Fitting a nanobody to a zinc-finger protein from Intoshia linei

A surface that mixes oily and polar side chains poses a double problem. A binder has to shield the hydrophobic groups from water without stranding the polar ones beside them, which give up hydrogen bonds when buried. The site here, on a SPIN-DOC-like zinc-finger domain-containing protein from Intoshia linei, is such a surface: leucines, a tyrosine and a methionine lie among glutamines and acidic residues, across helix, strand and loop.

The target sequence, which may be one domain of the protein: MGKRTFFNDEWTKKYGVVSQNDKALCIIDDCMQTLVRDSYVIKRHFQNSHHITKSDEVIGRQVKIYFDQLKSTINLQVEEEKNWKRIIETSLLLSIFSIFYLS

The starting binder, a nanobody of 119 residues: QVQLVESGGGLVQAGGSLRLSCGASGTTFRPFGPGWYRQASGKQRELVASINTLGDTKYADSVKGRFTISRDNAKNTVYLQMNSLKPEDTAVYYCKAHFPVNGLIQAYWGQGTQVTVSS

The predicted pose of the binder on its target:
């Protein structure tokens, strides 16, 4: 019952998979296959699907593209939240000023 | 919301050509692994062609040499050039791609475009 779902960060460097949900997602050549978090399964997938000679530089470049796009999504969401918080704070300040000056 | 929209389908005579387009809206991100799939009546949906972020392409054996997948990253659009069309190519053609949404890569499908090849 206590299945292990630990993601080993070395899998990303060696086999071009990333953690997503409770699985490993292969992003090499935009494969997008989900795999269980198991060293044997991930290594076998890499050997069978992505040729063992794919260099660490090629893997690293594709992983960087993936994380750069993901980071851009998160940054856009953070900026939208900052803008909403600023609008709310300004509206509250204006409401407080109105109470002070009109009373 | 991310939405994929196919266009360019229609009726064409055998031996003819069509060019399908798939545009993405609701995102500024380039799609991961965009591809074209087709589903003939009564059959399972099958991969026709895909293209990765490095520009590598993959084709079904039945379309190699006749179909070409390409993309225009500036327009966020993916194309399928279909030449030497056969009646067997008659199907609904779907675009599929993956986009990051809320920190997760998710798959999206278009609604499909009908391609009919008459003999």
């Amino acid at each position: 019952m206590g299945k292990r779902t630990f993601f080993n960060d070395e899998w990303t460097k060696k086999y071009g998979v990333v953690s997503q949900n409770d699985k490993a997602l292969c992003i090499i050549d935009d494969c997008m296959q989900t795999l269980v978090r198991d060293s044997y399964v991930i290594k076998r997938h890499f050997q069978n699907s992505h040729h063992i000679t794919k260099s660490d530089e090629v893997i690293g470049r594709q992983v960087k593209i993936y994380f750069d796009q993901l980071k851009s999504t998160i940054n856009l969401q953070v900026e939208e939240e900052k803008n909403w918080k600023r609008i709310i704070e300004t509206s509250l300040l204006l409401s407080i000023f109105s109470i002070f000056y009109l009373s | 919301q991310v939405q994929l929209v196919e266009s360019g389908g229609g009726l064409v005579q055998a031996g003819g050509s069509l060019r399908l387009s798939c545009g993405a809206s609701g995102t500024t991100f380039r799609p991961f692994g965009p591809g074209w799939y087709r589903q003939a009546s009564g059959k399972q949906r099958e991969l026709v062609a895909s293209i990765n972020t490095l520009g590598d392409t993959k084709y079904a054996d039945s379309v190699k040499g006749r179909f070409t997948i390409s993309r225009d990253n500036a327009k966020n659009t993916v194309y399928l050039q279909m030449n030497s069309l056969k009646p067997e190519d008659t199907a609904v053609y779907y675009c599929k791609a993956h986009f990051p949404v809320n920190g997760l890569i998710q798959a999206y499908w278009g609604q499909g475009t009908q391609v009919t090849v008459s003999s």

The structures and outcomes that follow are a model's predictions, plausible but unconfirmed by experiment. Numbering runs sequentially along each chain, with no antibody scheme, and CDR1, CDR2 and CDR3 are the nanobody's binding loops. Each trial modifies the best design so far, called the working design. At the outset, the model cannot place the nanobody on the target with any confidence.

The first trial pairs G33I in CDR1 with I51V in CDR2, and is predicted to impair binding. One replacement puts a branched side chain where there was none, and the other trims a methyl group. With no reliable pose before or after, contacts cannot explain the result, and neither replacement can be singled out. Both are dropped.

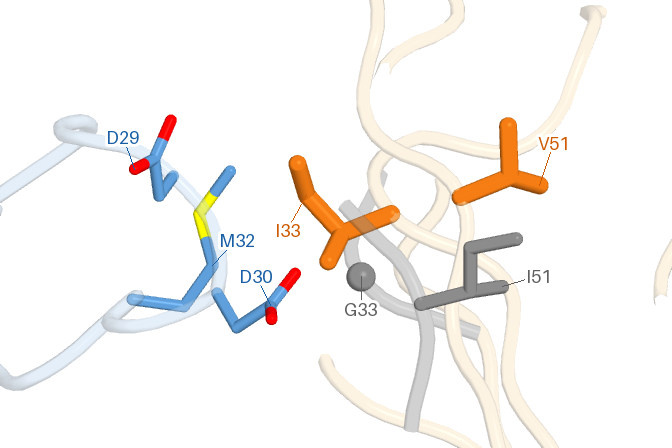
G33I and I51V near the target's D29, D30 and M32, with old side chains in gray, new ones in orange and target residues in blue. Here and below, any dashes link polar atoms that lie close in one sampled model; the discussion ignores those that don't recur across predictions.

P100I, in CDR3, is predicted to improve binding. The proline version has no dependable pose, whereas I100 settles against the target's Y66, Q69, L70 and T73. Isoleucine plausibly suits this partly oily stretch of helix, and removing proline's ring may also free the loop to fit it. This becomes the working design.

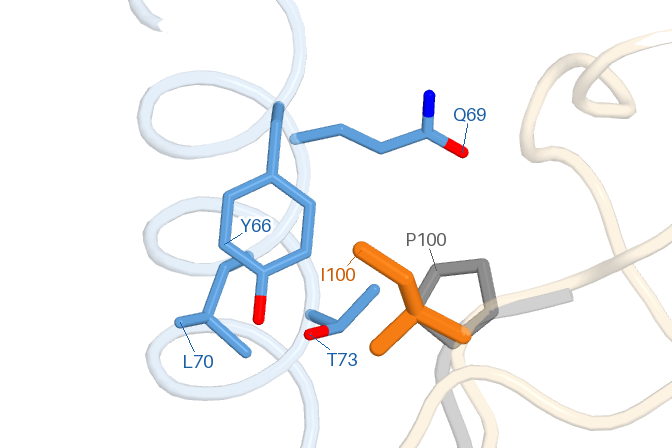
P100I with the target's Y66, Q69, L70 and T73.

L54N, in CDR2, leaves predicted binding about the same. The leucine rests against the target's R61 and Q62, while asparagine instead makes a hydrogen bond to its D29. The binder's F32, N52 and T53 also gain contacts with the target's D30. The gains and losses seem to cancel, and L54 stays.

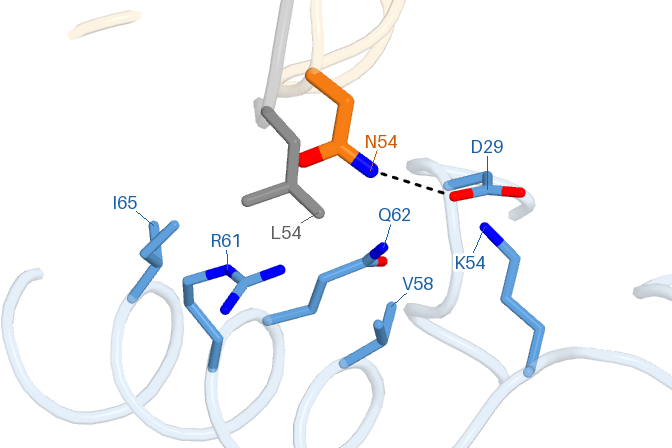
L54N with target residues including D29, R61 and Q62.

With F29S in CDR1 and I105V in CDR3 together, the nanobody is more likely to bind, by the model. F29 lies along the target's Q69, S72, T73 and L76, but serine only grazes Q69 and T73. V105 does what isoleucine did, making a backbone hydrogen bond to the target's Q20 and nestling against L25, M32 and Y66. The contacts do not explain the gain, and the credit cannot be divided. Both replacements enter the working design.

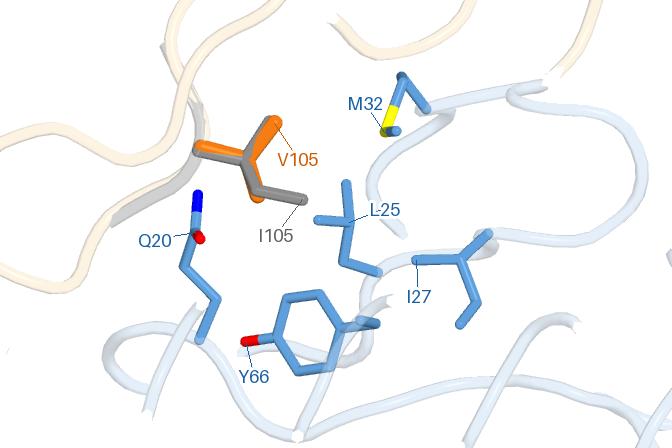
I105V with the target's Q20, L25, I27, M32 and Y66.

R30N, in CDR1, makes no real difference to predicted binding. Asparagine gives up arginine's packing against the target's Q69 but keeps the hydrogen bond to it, which comes from the binder's backbone and so needs no particular side chain. The binder's N102 also loses its hydrogen bond to the target's Q77, at no evident cost. R30 is retained.

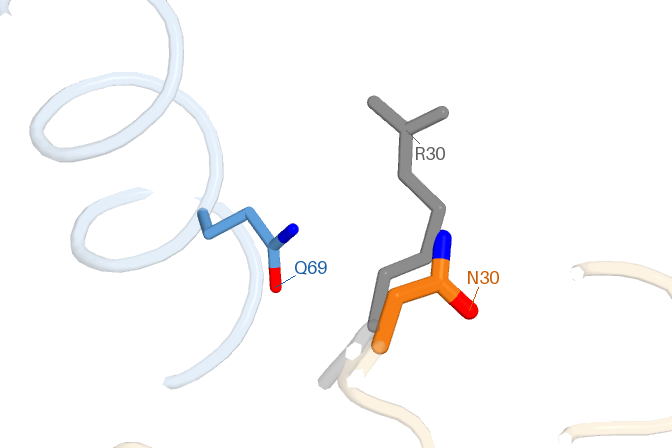
R30N beside the target's Q69.

After I100L, the model finds binding about as likely as before. Leucine still covers the target's Y66, Q69 and L70, though it no longer reaches T73. Elsewhere, CDR2 trades contacts with the target's D29 and R61 for ones with D30, and the binder's V105 slips off Y66. Either branched hydrocarbon appears to serve, and the working design keeps isoleucine.

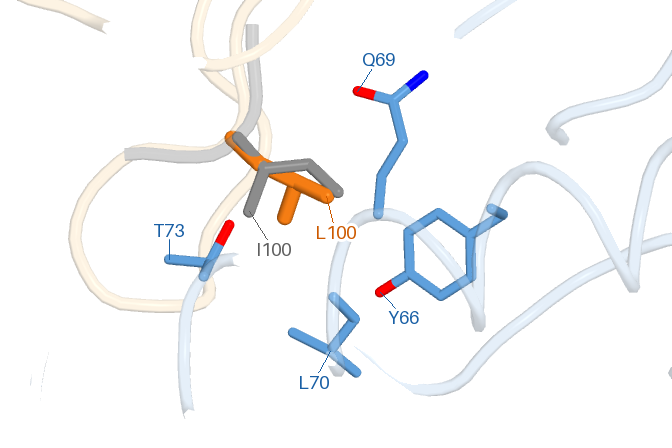
I100L with the target's Y66, Q69, L70 and T73.

G33R is predicted to weaken binding. Glycine forms a backbone hydrogen bond to the target's D30; arginine presses against D30 and bonds to its backbone. A positive charge looks attractive beside an acidic loop, but no salt bridge appears. CDR2 gains contacts with D30 while losing others with the target's D29, R61 and I65. A side chain here may crowd a close approach between the chains, so G33 remains.

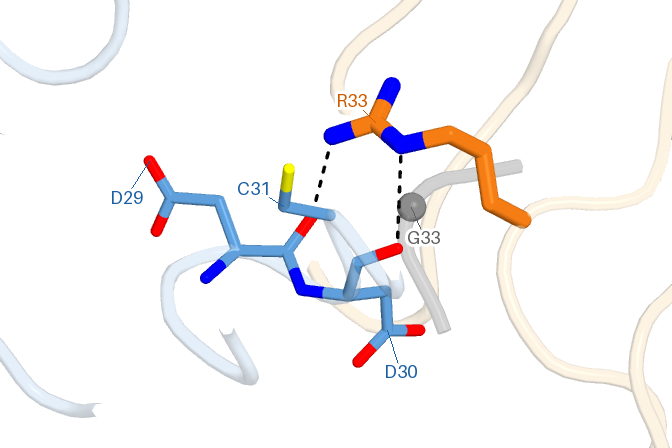
G33R with the target's D29, D30 and C31.

K58R, in CDR2, has little effect on predicted binding. Neither lysine nor arginine holds a lasting contact with the target, and the charge is unchanged, so the interface has little to respond to. The replacement is not kept.

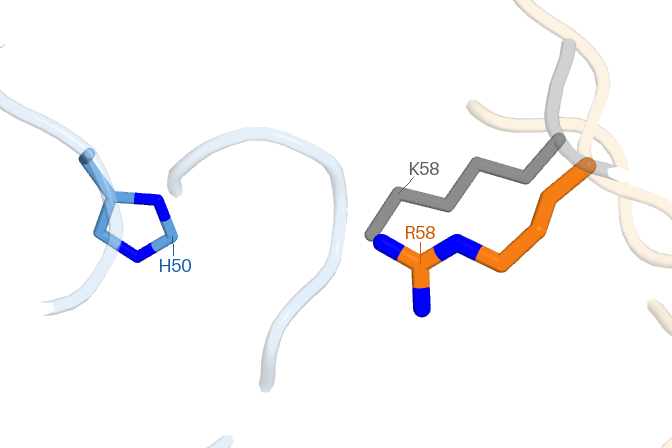
K58R with the target's H50.

With R30W, the nanobody is neither more nor less likely to bind, by the model. Arginine's packing and backbone hydrogen bond with the target's Q69 disappear, and tryptophan finds no stable partner. The binder's L54 also leaves the target's R61. Together with the asparagine result, this suggests that position 30 contributes little. Arginine stays.

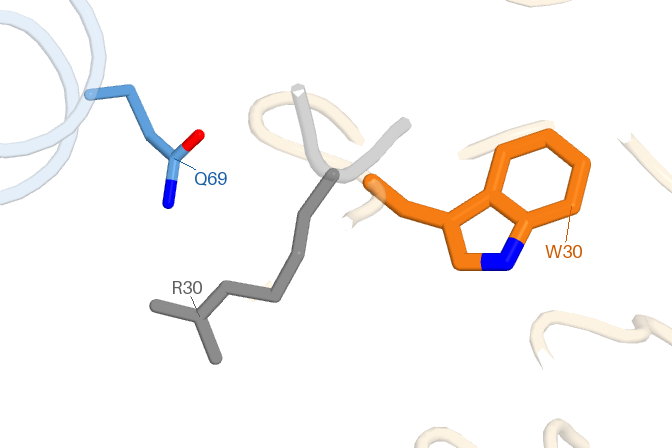
R30W beside the target's Q69.

H98L, in CDR3, is predicted to impair binding. Both side chains touch the target's M32, and leucine would seem a natural partner for methionine. The binder's N102 loses its bond to the target's Q77, but that also happened harmlessly with R30N. The contacts leave the result unexplained, although histidine's flat, polar ring may fit in a way leucine cannot. H98 is kept.

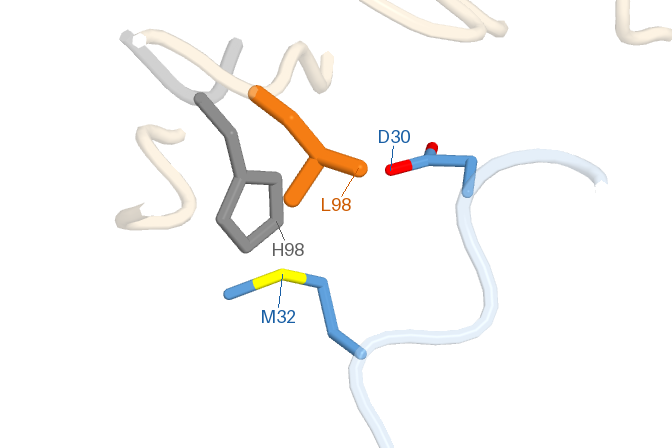
H98L with the target's D30 and M32.

F32Y, in CDR1, makes the nanobody less likely to bind, by the model. Phenylalanine sits among the target's M32, Y66 and Q69, and tyrosine keeps M32 and Q69 but loses Y66. The binder's N52 and N102 lose hydrogen bonds to the target's D29 and Q77, with N52 now leaning on D30. The added hydroxyl gains no bond to the target and may push the ring out of place. Phenylalanine remains.

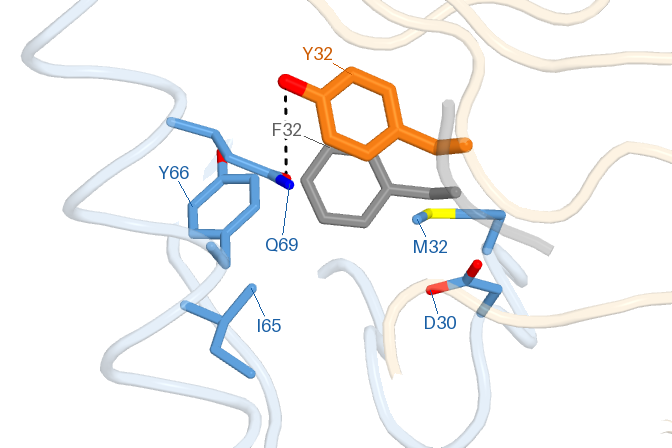
F32Y with the target's D30, M32, I65, Y66 and Q69.

The combination of G33A and T53S, the latter in CDR2, is predicted to bind less well. Both positions keep their backbone hydrogen bonds to the target's D30, and S53 still touches I65. Alanine adds packing against D30 and serine adds a hydrogen bond to it, while the binder's N52 shifts from D29 to D30 and its L54 leaves R61. Crowding at position 33 would fit the earlier trials, but the serine could also be responsible. Neither is carried forward.

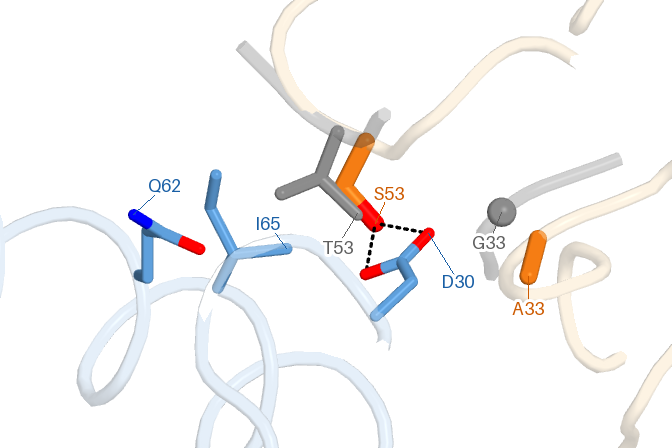
T53S and G33A with the target's D30, Q62 and I65.

For G103P, in CDR3, the prediction is impaired binding. Glycine and proline alike only skim the target's Q20 and L70, but the binder's nearby V105 loses contact with Y66. Proline restricts the backbone and removes its amide hydrogen, so the cost probably lies in the shape of the loop. G103 stays.

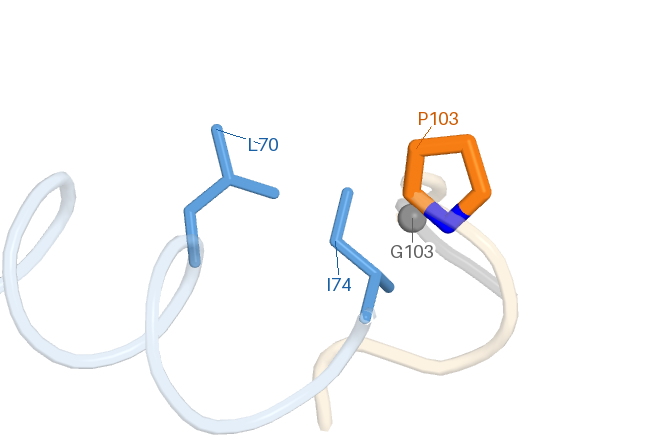
G103P near the target's L70 and I74.

T28F, in CDR1, improves predicted binding. Threonine reaches only the target's L76, whereas phenylalanine spreads over T73, L76, Q77 and E80. The broad ring can cover both the leucine and the carbon portions of its polar neighbors. That apparently outweighs the loss of the binder's R30 bond to Q69, and another shift of CDR2 from the target's D29 and R61 toward D30. F28 joins the working design.

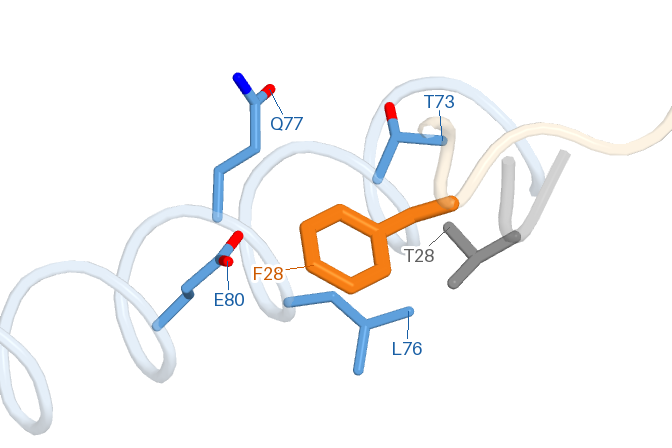
T28F with the target's T73, L76, Q77 and E80.

G103A leaves the modelled chance of binding much as it was. Alanine, like glycine, just brushes the target's Q20 and L70, and the binder's V105 picks up contact with Y66. Since a methyl group is tolerated, proline's trouble was more probably its constrained ring. The working design keeps glycine.

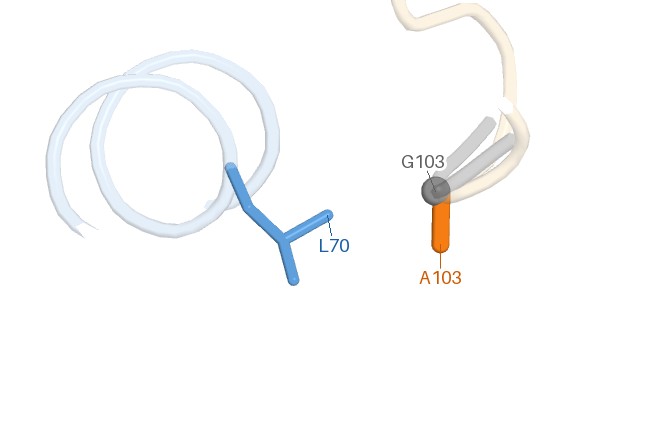
G103A near the target's L70.

F32T is predicted to impair binding severely. Phenylalanine now spans the target's D30, M32, Y66 and Q69, but the short threonine reaches only D30 and M32. Other binder residues loosen too: F28 leaves T73, R30 leaves Q69, and I100 trades Y66 for T73. Both replacements tried at position 32 lose Y66, suggesting that a plain aromatic ring is needed to bridge the target's strand and helix. F32 stays.

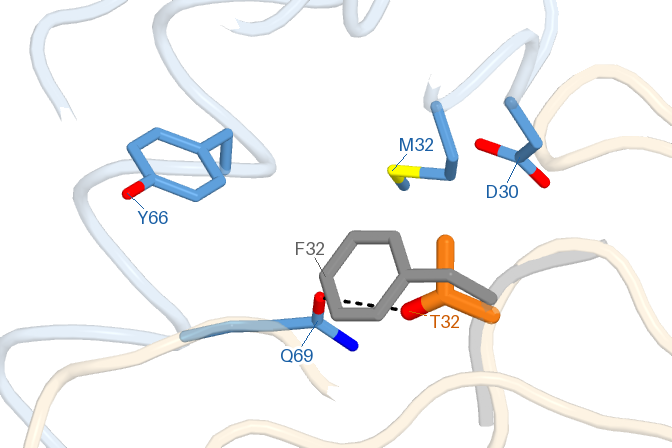
F32T with the target's D30, M32, Y66 and Q69.

With H98I, the nanobody is far less likely to bind, by the model. Contact with the target's M32 persists, yet the binder's F28 loses T73 and E80, and its N52 loses D30. These scattered losses suggest that histidine helps position the loops, a job that neither leucine nor isoleucine appears to do. Histidine is again retained.

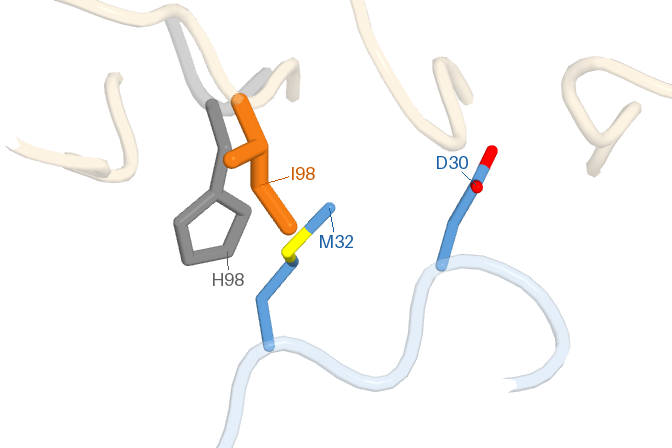
H98I with the target's D30 and M32.

The model predicts that L54H improves binding. Leucine at this stage touches only the target's Q62; histidine keeps that contact, adds a hydrogen bond to Q62 and reaches I65. The binder's I100 and V105 gain contact with T73 and Y66 respectively, while its F28, R30 and T53 lose their hold on T73, Q69 and I65. Leucine packed here and asparagine made a hydrogen bond, so histidine's advantage may be that it does both. It is carried forward.

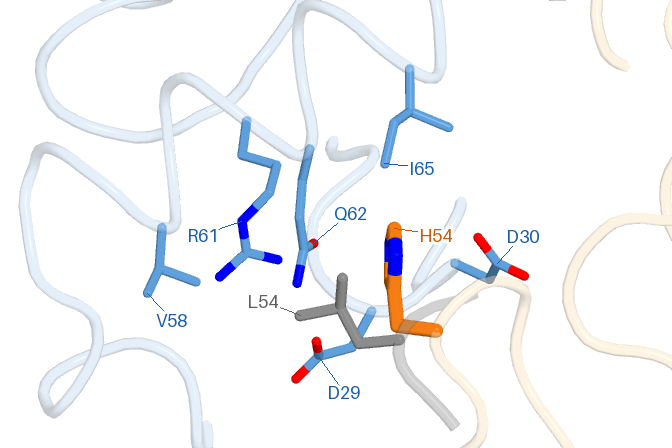
L54H with target residues including R61, Q62 and I65.

A107E, in CDR3, brings no appreciable change in predicted binding. Neither side chain engages the target consistently, so the new charge probably stays in water. Alanine is kept.

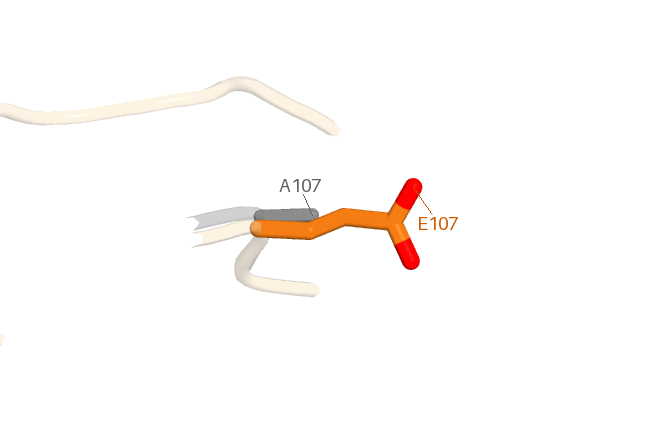
A107E, with no target residue close enough to be drawn.

The best design overall carries T28F, F29S, L54H, P100I and I105V. By the model it is far more likely to bind than the starting nanobody, and its interface is now predicted with confidence.

Its sequence: QVQLVESGGGLVQAGGSLRLSCGASGTFSRPFGPGWYRQASGKQRELVASINTHGDTKYADSVKGRFTISRDNAKNTVYLQMNSLKPEDTAVYYCKAHFIVNGLVQAYWGQGTQVTVSS

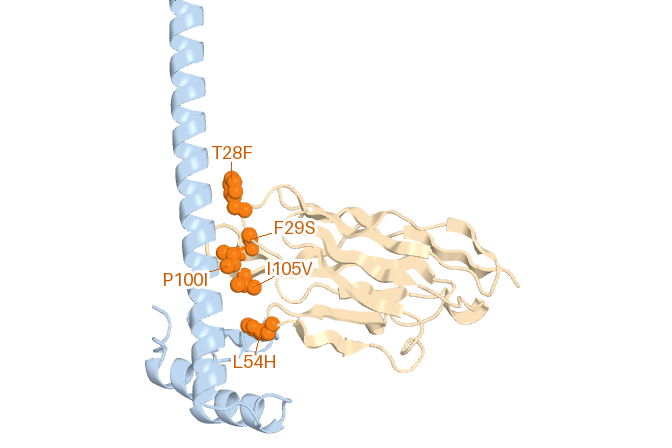
The final complex, with the target in pale blue, the binder in pale orange and the side chains that differ from the start as orange spheres.

For this target, the predictions favor a hydrophobic core with polar contacts around it. In the binder, that means phenylalanine at 32, reaching from the target's M32 to Y66, and another at 28, over L76, Q77 and E80. Position 100 suits isoleucine or leucine against the helix near L70. V105 covers the target's L25, M32 and Y66 while its backbone bonds to Q20, though it was only tested together with S29. Histidine is favored at 98, beside the target's M32, and at 54, where it both packs against and bonds to Q62. G33, N52 and T53 meet the target's acidic loop around D30. The binder's D56 sits near the like-charged D29, a possible liability that no trial tests.

The predictions argue against tyrosine or threonine at binder position 32, leucine or isoleucine at 98, proline at 103, and arginine, or probably any side chain, at 33. The replacements tried at 30, 58 and 107 offer little either way. Above all, the model favors side chains whose shape fits the site, since extra contacts or greater hydrophobicity alone do not reliably improve predicted binding.